# Reading a minibinder interface on a Sphingobacterium 3'-5' exonuclease

The surface this binder covers is a short stretch of helix and flanking loops on a 3'-5' exonuclease from Sphingobacterium. The binder, 72 residues long, lays its second and third helices across that patch. Every structure and binding effect here is computed, and however plausible, none has been measured.

Target sequence: MIKSHYMFLDTEASGEPVRWDVSSVDGSDWPYLVQISWVIYTLDGNEIKREKLYIDEQDFKSTSSALKIHKITDRFRQQNGFSRQEVLNRLLFDLQKYDPLLICHFLKFDLNLLKVELRRAKIDYDLNQIPAFCTMLATKYLAGTPHARPLHLSQLYAVLFYKSLQNYHDALCDTLATAECFFELFKSGYITEKTILDQIKERKIGYDHIKVVSK

Starting binder: MSEELENMTFRELLDFLRKQVKEGKMDSDDFIELIEILIEYGESSKVPNKDDVSGSDLAPIVRDFFEKRKKR

Computed backbone of the complex, before any changes:
Amino acid sequence: MIKSHYMFLDTEASGEPVRWDVSSVDGSDWPYLVQISWVIYTLDGNEIKREKLYIDEQDFKSTSSALKIHKITDRFRQQNGFSRQEVLNRLLFDLQKYDPLLICHFLKFDLNLLKVELRRAKIDYDLNQIPAFCTMLATKYLAGTPHARPLHLSQLYAVLFYKSLQNYHDALCDTLATAECFFELFKSGYITEKTILDQIKERKIGYDHIKVVSK
Amino acid sequence: MSEELENMTFRELLDFLRKQVKEGKMDSDDFIELIEILIEYGESSKVPNKDDVSGSDLAPIVRDFFEKRKKR
């Protein structure tokens, strides 16, 4: 067993990154965190904690396309959110307390967004040290295609459960749906501990290569 | 021919379509699109259990899907 807890995590952002291949994630090309959710489970699938938090800072606005997707108005998050610093400190506290395997559907997006947000908040923390697993990468062949075909969370959910995903693009609902997908994939044997370890290994190799290239 | 589809339950039909993709008899993009249509139909159905939606209601949806794609 890799860890004693799972943390499932999802984010909603103010837009899309201008460039994906920026190794340093310098912040100028990346959107802002609008909403974050994480849910912590035991390895047997018992939920022990959930968080759903909005960012209240008004130094950014969602693009019209992002707003259509997540439906979180700047006024709503101003009234219901917390500072970037406070939200990130809560996340880091739980990462330290539970020492989990981090699981996202489309991990690269969420990790890069959080790295940029940590820089914006001037918090020195290395997210690369947290073992992490991407359900999107793990299921790119699930539909039986000879080539990689990434599945949106709603498509993965439909393939696994023959159900539509309710409240798609709400971070908490998507986090819980990711957890359902992960446990089903693990129960069925489609993913194994080896699948998880292989992905973690490839991510660390890829990051080391990126560091070398950037220097 | 098409009568086999009409005798399937909702779940049996979706399982059948997934099997067709795994056997190389159906394109995966078509599969994803079609099952989303079928799921939406089953969820909007008046039948209390979506798994009880009749194959006689589902089969025309499947046939229409493939007829439209032949015309593309």

Binder helix 2 faces the target's Y162, V159 and G144, while helix 3 runs from the target's T145 and R149 across to S164. Each variant is compared with the baseline, the best design so far, which at first is the starting binder. All changes are to the binder.

## E43→D

Does E43→D, in helix 3, impair binding to the target?

Prediction: Yes, binding is impaired.

The binder's E43 rests against S164 in a target loop and hydrogen-bonds to both its side chain and its backbone. Aspartate keeps the charge but is one carbon shorter, and only the side-chain bond survives. Reach seems to matter here, and the baseline keeps glutamate.

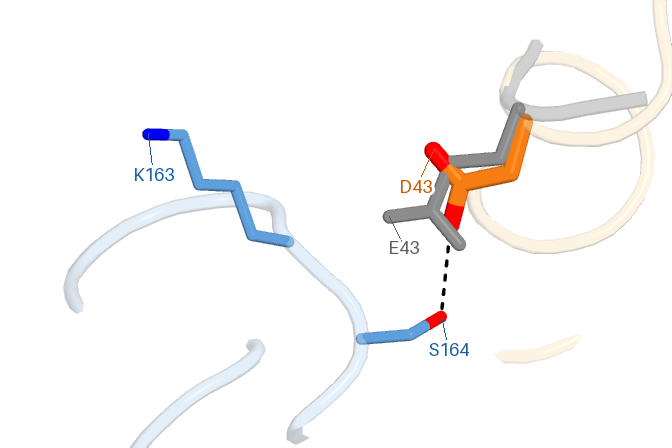
E43→D beside the target's K163 and S164, with the old side chain in gray, the new one in orange and target residues in blue. Each close-up shows one of several predicted models, with close polar atoms joined by dashes; the text goes by what most predictions agree on, which may be fewer bonds.

## E43→W

Would the E43→W variant outcompete the baseline for the target?

Prediction: No, it would plausibly lose by a wide margin.

Tryptophan replaces a flexible carboxylate with a bulky ring system that cannot accept hydrogen bonds as glutamate does from the target's S164. The variant has no reliable placement on the target, so any account of its contacts would be guesswork.

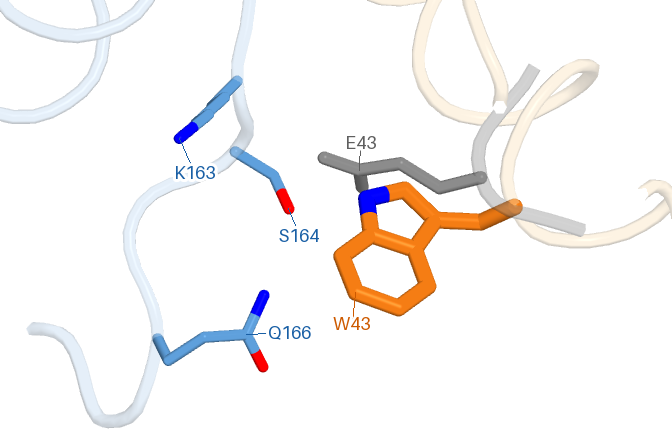
E43→W, with the variant laid onto the baseline's pose near the target's K163, S164 and Q166.

## L14→I

Would dropping L14→I, in helix 2, from the panel mean missing a better binder?

Prediction: No, it can go; binding declines.

Both leucine and isoleucine lie against the target's Y162. The variant even adds contacts, from the binder's R18, V21 and F31 to the target's L142, T145 and A143, respectively, so the contacts do not explain the decline. Isoleucine branches closer to the backbone and may suit this helix less well.

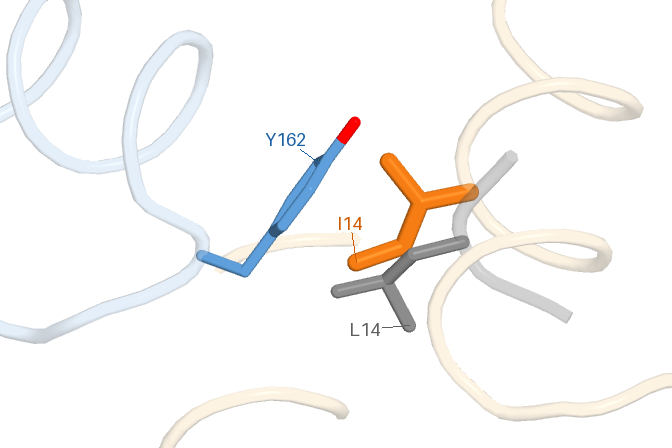
L14→I next to the target's Y162.

## D15→S

Is D15→S, in helix 2, affinity-enhancing, affinity-reducing or neutral?

Prediction: Strongly affinity-reducing.

The binder's D15 engages the target's Y162 in three ways: a side-chain hydrogen bond, another from its own backbone, and close packing. The smaller serine only grazes the tyrosine. The binder's R18, V21 and S28 also lose their contacts with the target's V159, G144 and T145, which suggests that D15 helps seat the binder as a whole.

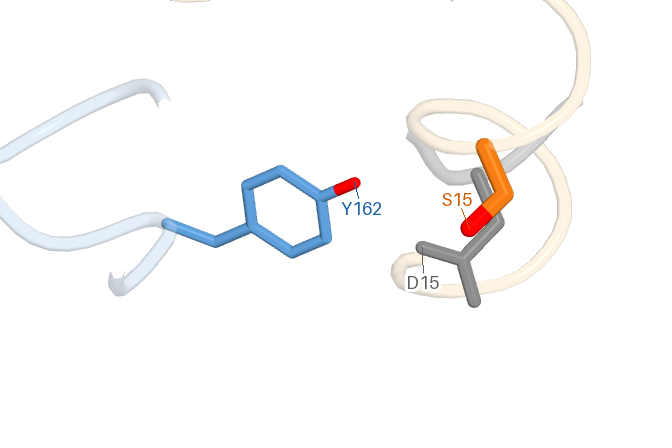
D15→S next to the target's Y162.

## D15→N

Is D15→N harmful or helpful?

Prediction: Very harmful, apparently.

Asparagine is nearly the shape of aspartate but carries no charge. It keeps one hydrogen bond to the target's Y162, while the backbone bond and the packing disappear, and the binder's S28 leaves the target's T145. Matching the size is evidently not enough, perhaps because an amide is a weaker hydrogen-bond acceptor than a carboxylate.

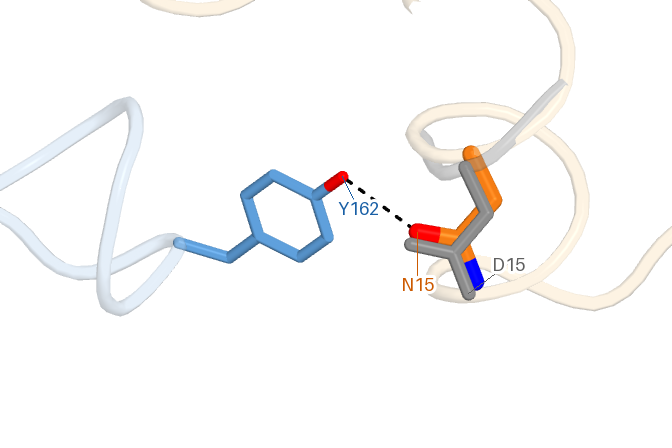
D15→N next to the target's Y162.

## R18→V

Does R18→V, in helix 2, impair binding?

Prediction: Yes, binding weakens.

The binder's R18 hydrogen-bonds to the backbone of the target's V159. Valine has no polar group to do this and merely brushes Y162. The binder's F31 and I32 gain hydrophobic contacts, but V21 and S28 lose theirs, and the salt bridge from D29 to the target's R149 breaks. Position 18 appears to need a side chain that can bond to the target's backbone.

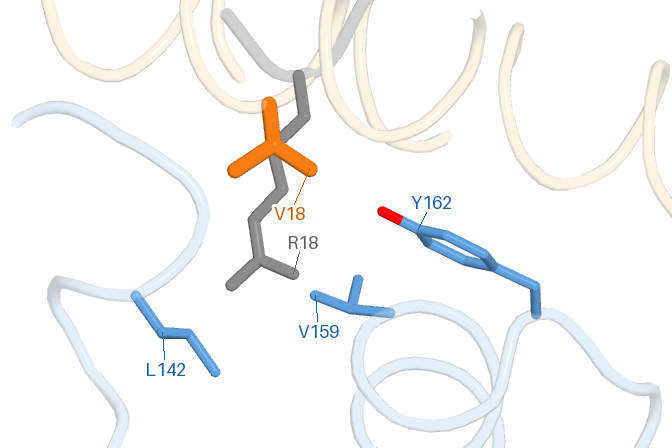
R18→V among the target's L142, V159 and Y162.

## F10→D

Would the F10→D variant, changed in helix 2, outcompete the baseline?

Prediction: No, it would plausibly fall far behind.

The binder's F10 has only a glancing contact with the target's Y162, yet with aspartate there the complex has no dependable arrangement. One possibility is that phenylalanine supports the binder's own hydrophobic core, where a charge would be costly. A residue can matter while hardly meeting the target.

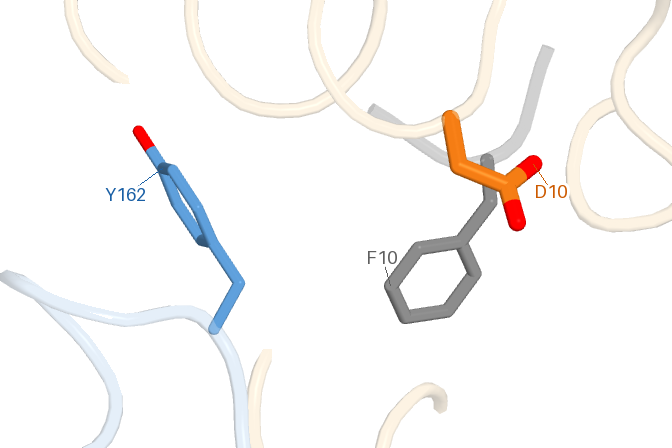
F10→D with the target's Y162.

## R11→K

Would leaving out R11→K, in helix 2, mean missing a better binder?

Prediction: No, it binds about the same.

Arginine and lysine both lean on the target's Y162. Each is long and positively charged, with a hydrocarbon stem that can lie against a ring, so arginine's particular tip seems dispensable. With nothing gained, the baseline keeps R11.

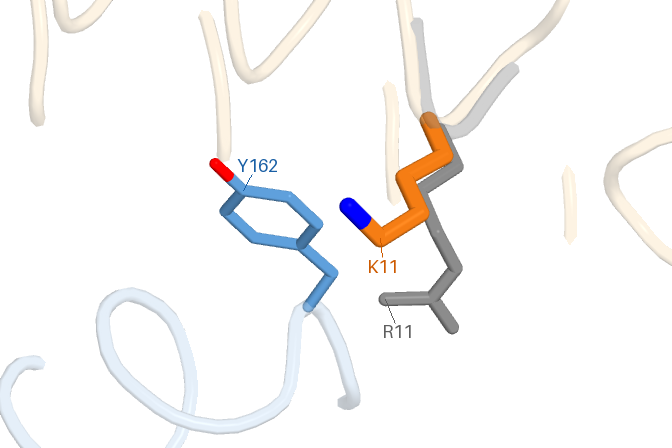
R11→K next to the target's Y162.

## D15→P

How should D15→P be classified: affinity-enhancing, affinity-reducing or neutral?

Prediction: Affinity-reducing.

Proline stays against the target's Y162 but makes neither of aspartate's hydrogen bonds. The binder's R18 moves from the target's V159 to L142, and its loop residue K50 comes to rest on Y162. These contacts may partly compensate, since the predicted loss is smaller than with serine or asparagine.

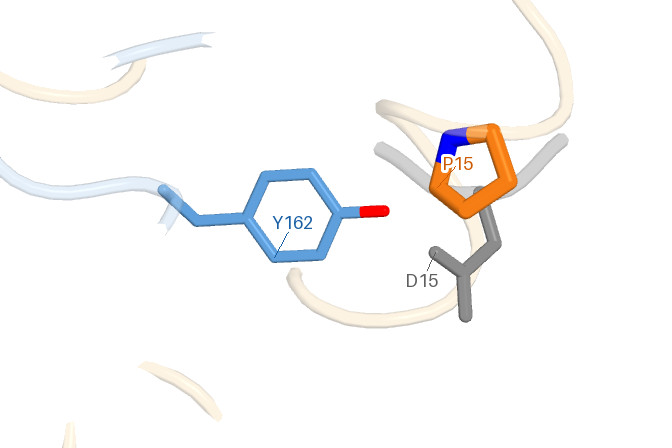
D15→P next to the target's Y162.

## D15→E

Does D15→E help or harm?

Prediction: It apparently harms binding.

Glutamate preserves the charge, the side-chain hydrogen bond and the packing with the target's Y162. Only the bond from the binder's backbone is missing. The extra carbon may hold the helix at a less suitable distance from the tyrosine, so aspartate stays.

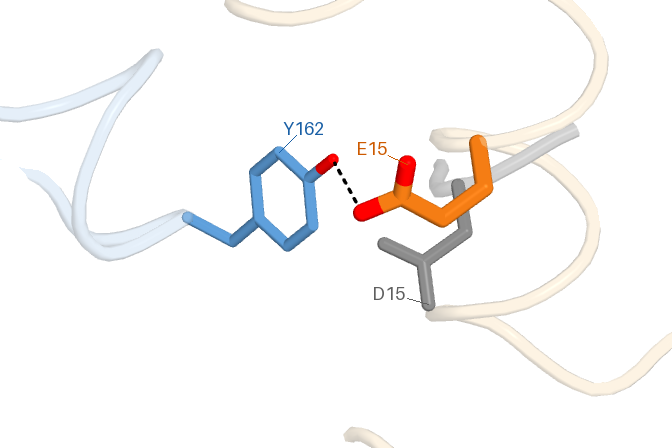
D15→E next to the target's Y162.

## V21→I

Does V21→I, in helix 2, impair binding?

Prediction: Yes, it does.

The binder's V21 sits against G144 in a target loop. The larger isoleucine touches both A143 and G144, but the wider contact brings no benefit. Glycine leaves the loop's polar backbone exposed, and more hydrocarbon may cover it without offering a hydrogen-bond partner.

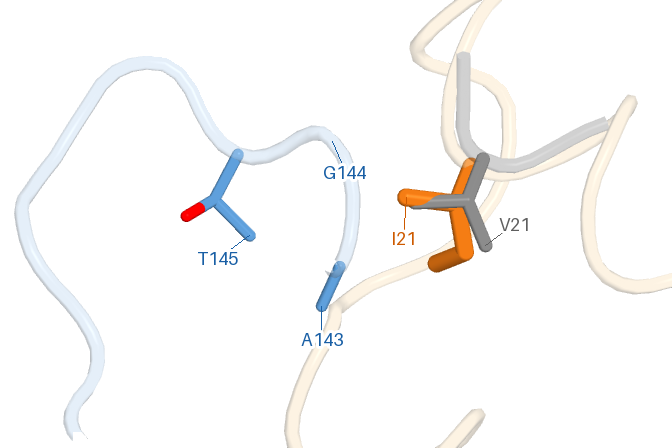
V21→I beside the target's A143, G144 and T145.

## D15→K

Would the D15→K variant beat the baseline to the target?

Prediction: No, it would plausibly lose heavily.

Lysine reverses the charge and greatly lengthens the side chain facing the target's Y162, and no trustworthy binding arrangement emerges. Across the five replacements, only glutamate and proline still pack against the tyrosine, and they lose least. None reproduces aspartate's packing together with both hydrogen bonds, the likely reason it is favored.

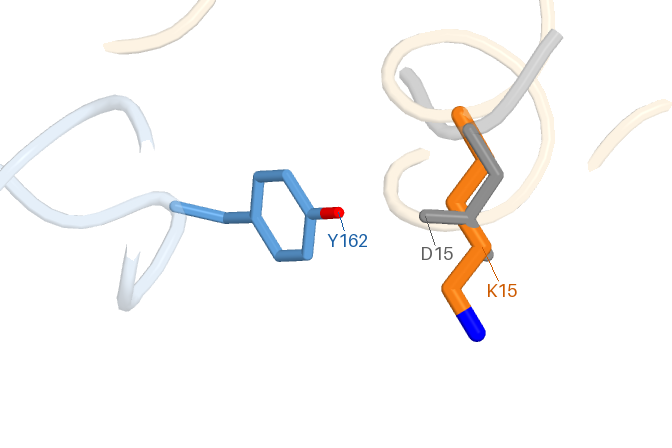
D15→K with the target's Y162.

## R11→P

If R11→P were dropped from the panel, would a better binder be missed?

Prediction: No, binding declines sharply.

Where arginine lies against the target's Y162, proline keeps no consistent contact. The binder's F10 moves onto the tyrosine and R18 switches from the target's V159 to L142, while D15 loses its side-chain bond to Y162 and S28 leaves T145. Since lysine is tolerated here, the cause may be the loss of a long side chain, a distortion of the helix by proline, or both.

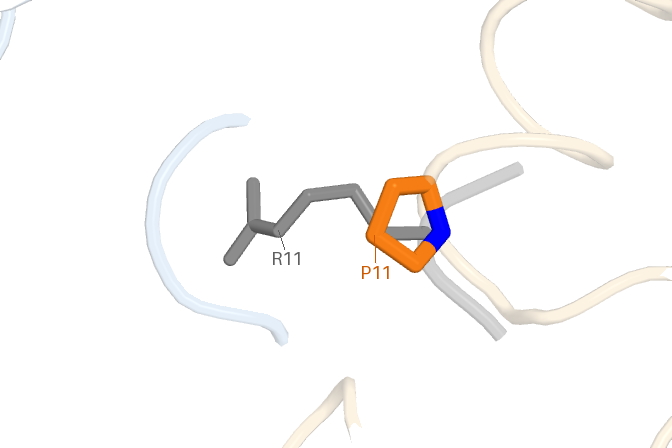
R11→P, with the baseline binder laid onto the variant's pose and no target residue close enough to be drawn.

## V21→S

Does V21→S count as affinity-enhancing, affinity-reducing or neutral?

Prediction: Affinity-enhancing.

In place of valine's packing against the target's G144, serine makes a hydrogen bond to the backbone of A143. The binder's I32 also gains contact with A143, although S28 loses T145. Taken with the isoleucine variant, this suggests that the loop prefers a small polar partner to more hydrophobic bulk. V21→S is carried forward into the new baseline.

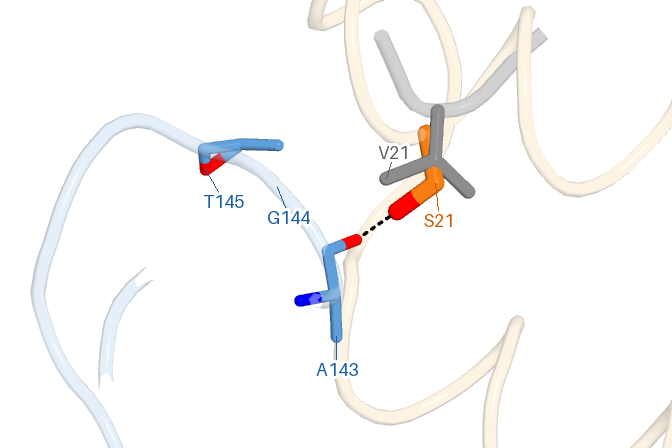
V21→S beside the target's A143, G144 and T145.

## E43→K

Is E43→K harmful or helpful to the baseline that now carries S21?

Prediction: Severely harmful, apparently.

Lysine scarcely reaches the target's S164, and both of glutamate's hydrogen bonds are gone. Its positive charge may also be unwelcome near the target's K163. Together with aspartate and tryptophan, this points to a need for an acidic side chain of glutamate's length, and E43 stays.

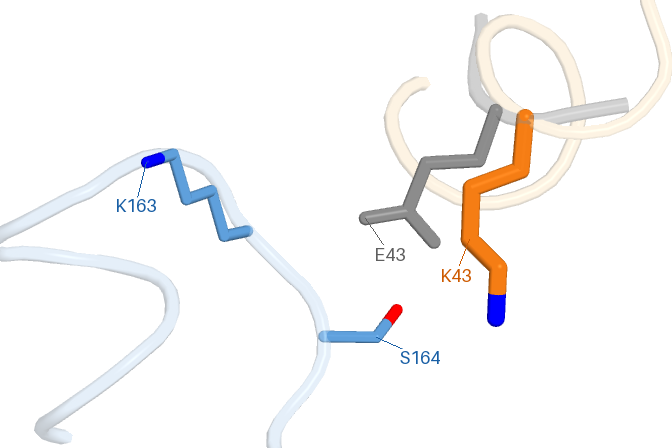
E43→K beside the target's K163 and S164.

## R18→H

Does R18→H impair binding of the S21 baseline?

Prediction: No, it improves binding.

Arginine hydrogen-bonds to the backbone of the target's V159, whereas histidine bonds to the backbone of L142. Unlike valine, it keeps a polar link to the target, and its shorter, less flexible side chain may cost less to fix in place. The new bond lies next to the one from the binder's S21 to A143, though histidine is tested only with that serine present. R18→H is carried forward.

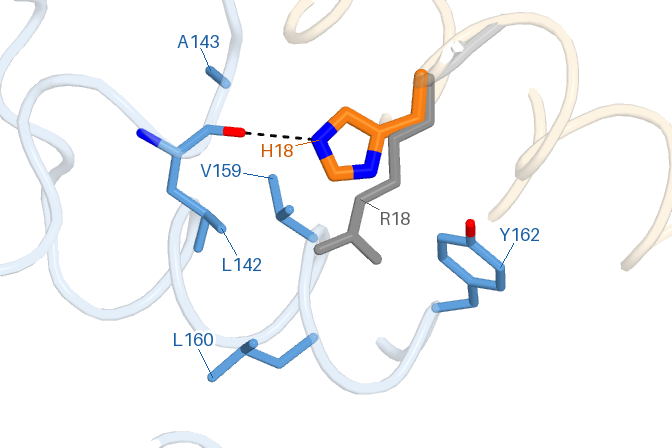
R18→H among the target's L142, A143, V159, L160 and Y162.

## The final design

The best design overall is V21→S + R18→H, predicted to bind far better than the starting binder, with a confidently modelled interface.

Final binder: MSEELENMTFRELLDFLHKQSKEGKMDSDDFIELIEILIEYGESSKVPNKDDVSGSDLAPIVRDFFEKRKKR

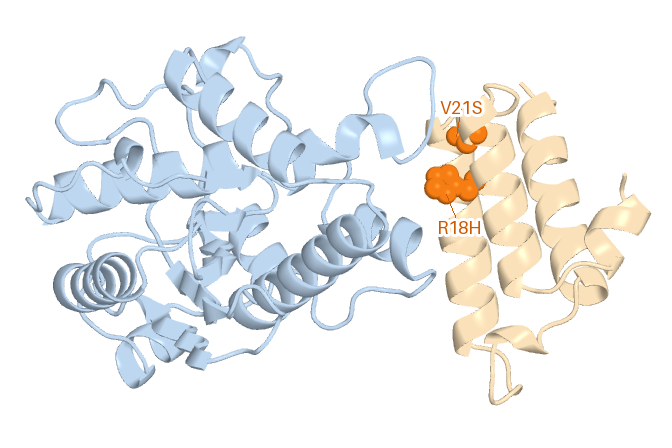
The whole final complex, with the target in pale blue, the binder in pale orange and the side chains changed by V21→S + R18→H as orange spheres.

## What this target wants from a binder

The predictions favor a close fit around the target's Y162. On the binder, that means aspartate at 15, leucine at 14 and a long side chain at 11, where arginine and lysine serve about equally. At the target's S164, they favor glutamate at binder position 43, long enough to bond to both side chain and backbone. At the target's L142 and A143, they favor compact polar side chains that bond to the backbone: histidine at 18 and serine at 21.

In the final model, the binder's F31, I32, I35 and I39 supply hydrophobic contacts along helix 3, covering target residues that include A143, L151, A158 and V159. The binder's D29 pairs with the target's R149, and its K50 bonds to the backbone of Y162. These positions are not varied, so their preferences remain untested.

The predictions argue against lysine at 15 or 43, tryptophan at 43, proline at 11 or 15, aspartate in place of F10, valine at 18 and added hydrophobic bulk at 21. They also discourage assuming that a near match will do, since L14→I, D15→N, D15→E and E43→D all reduce computed binding.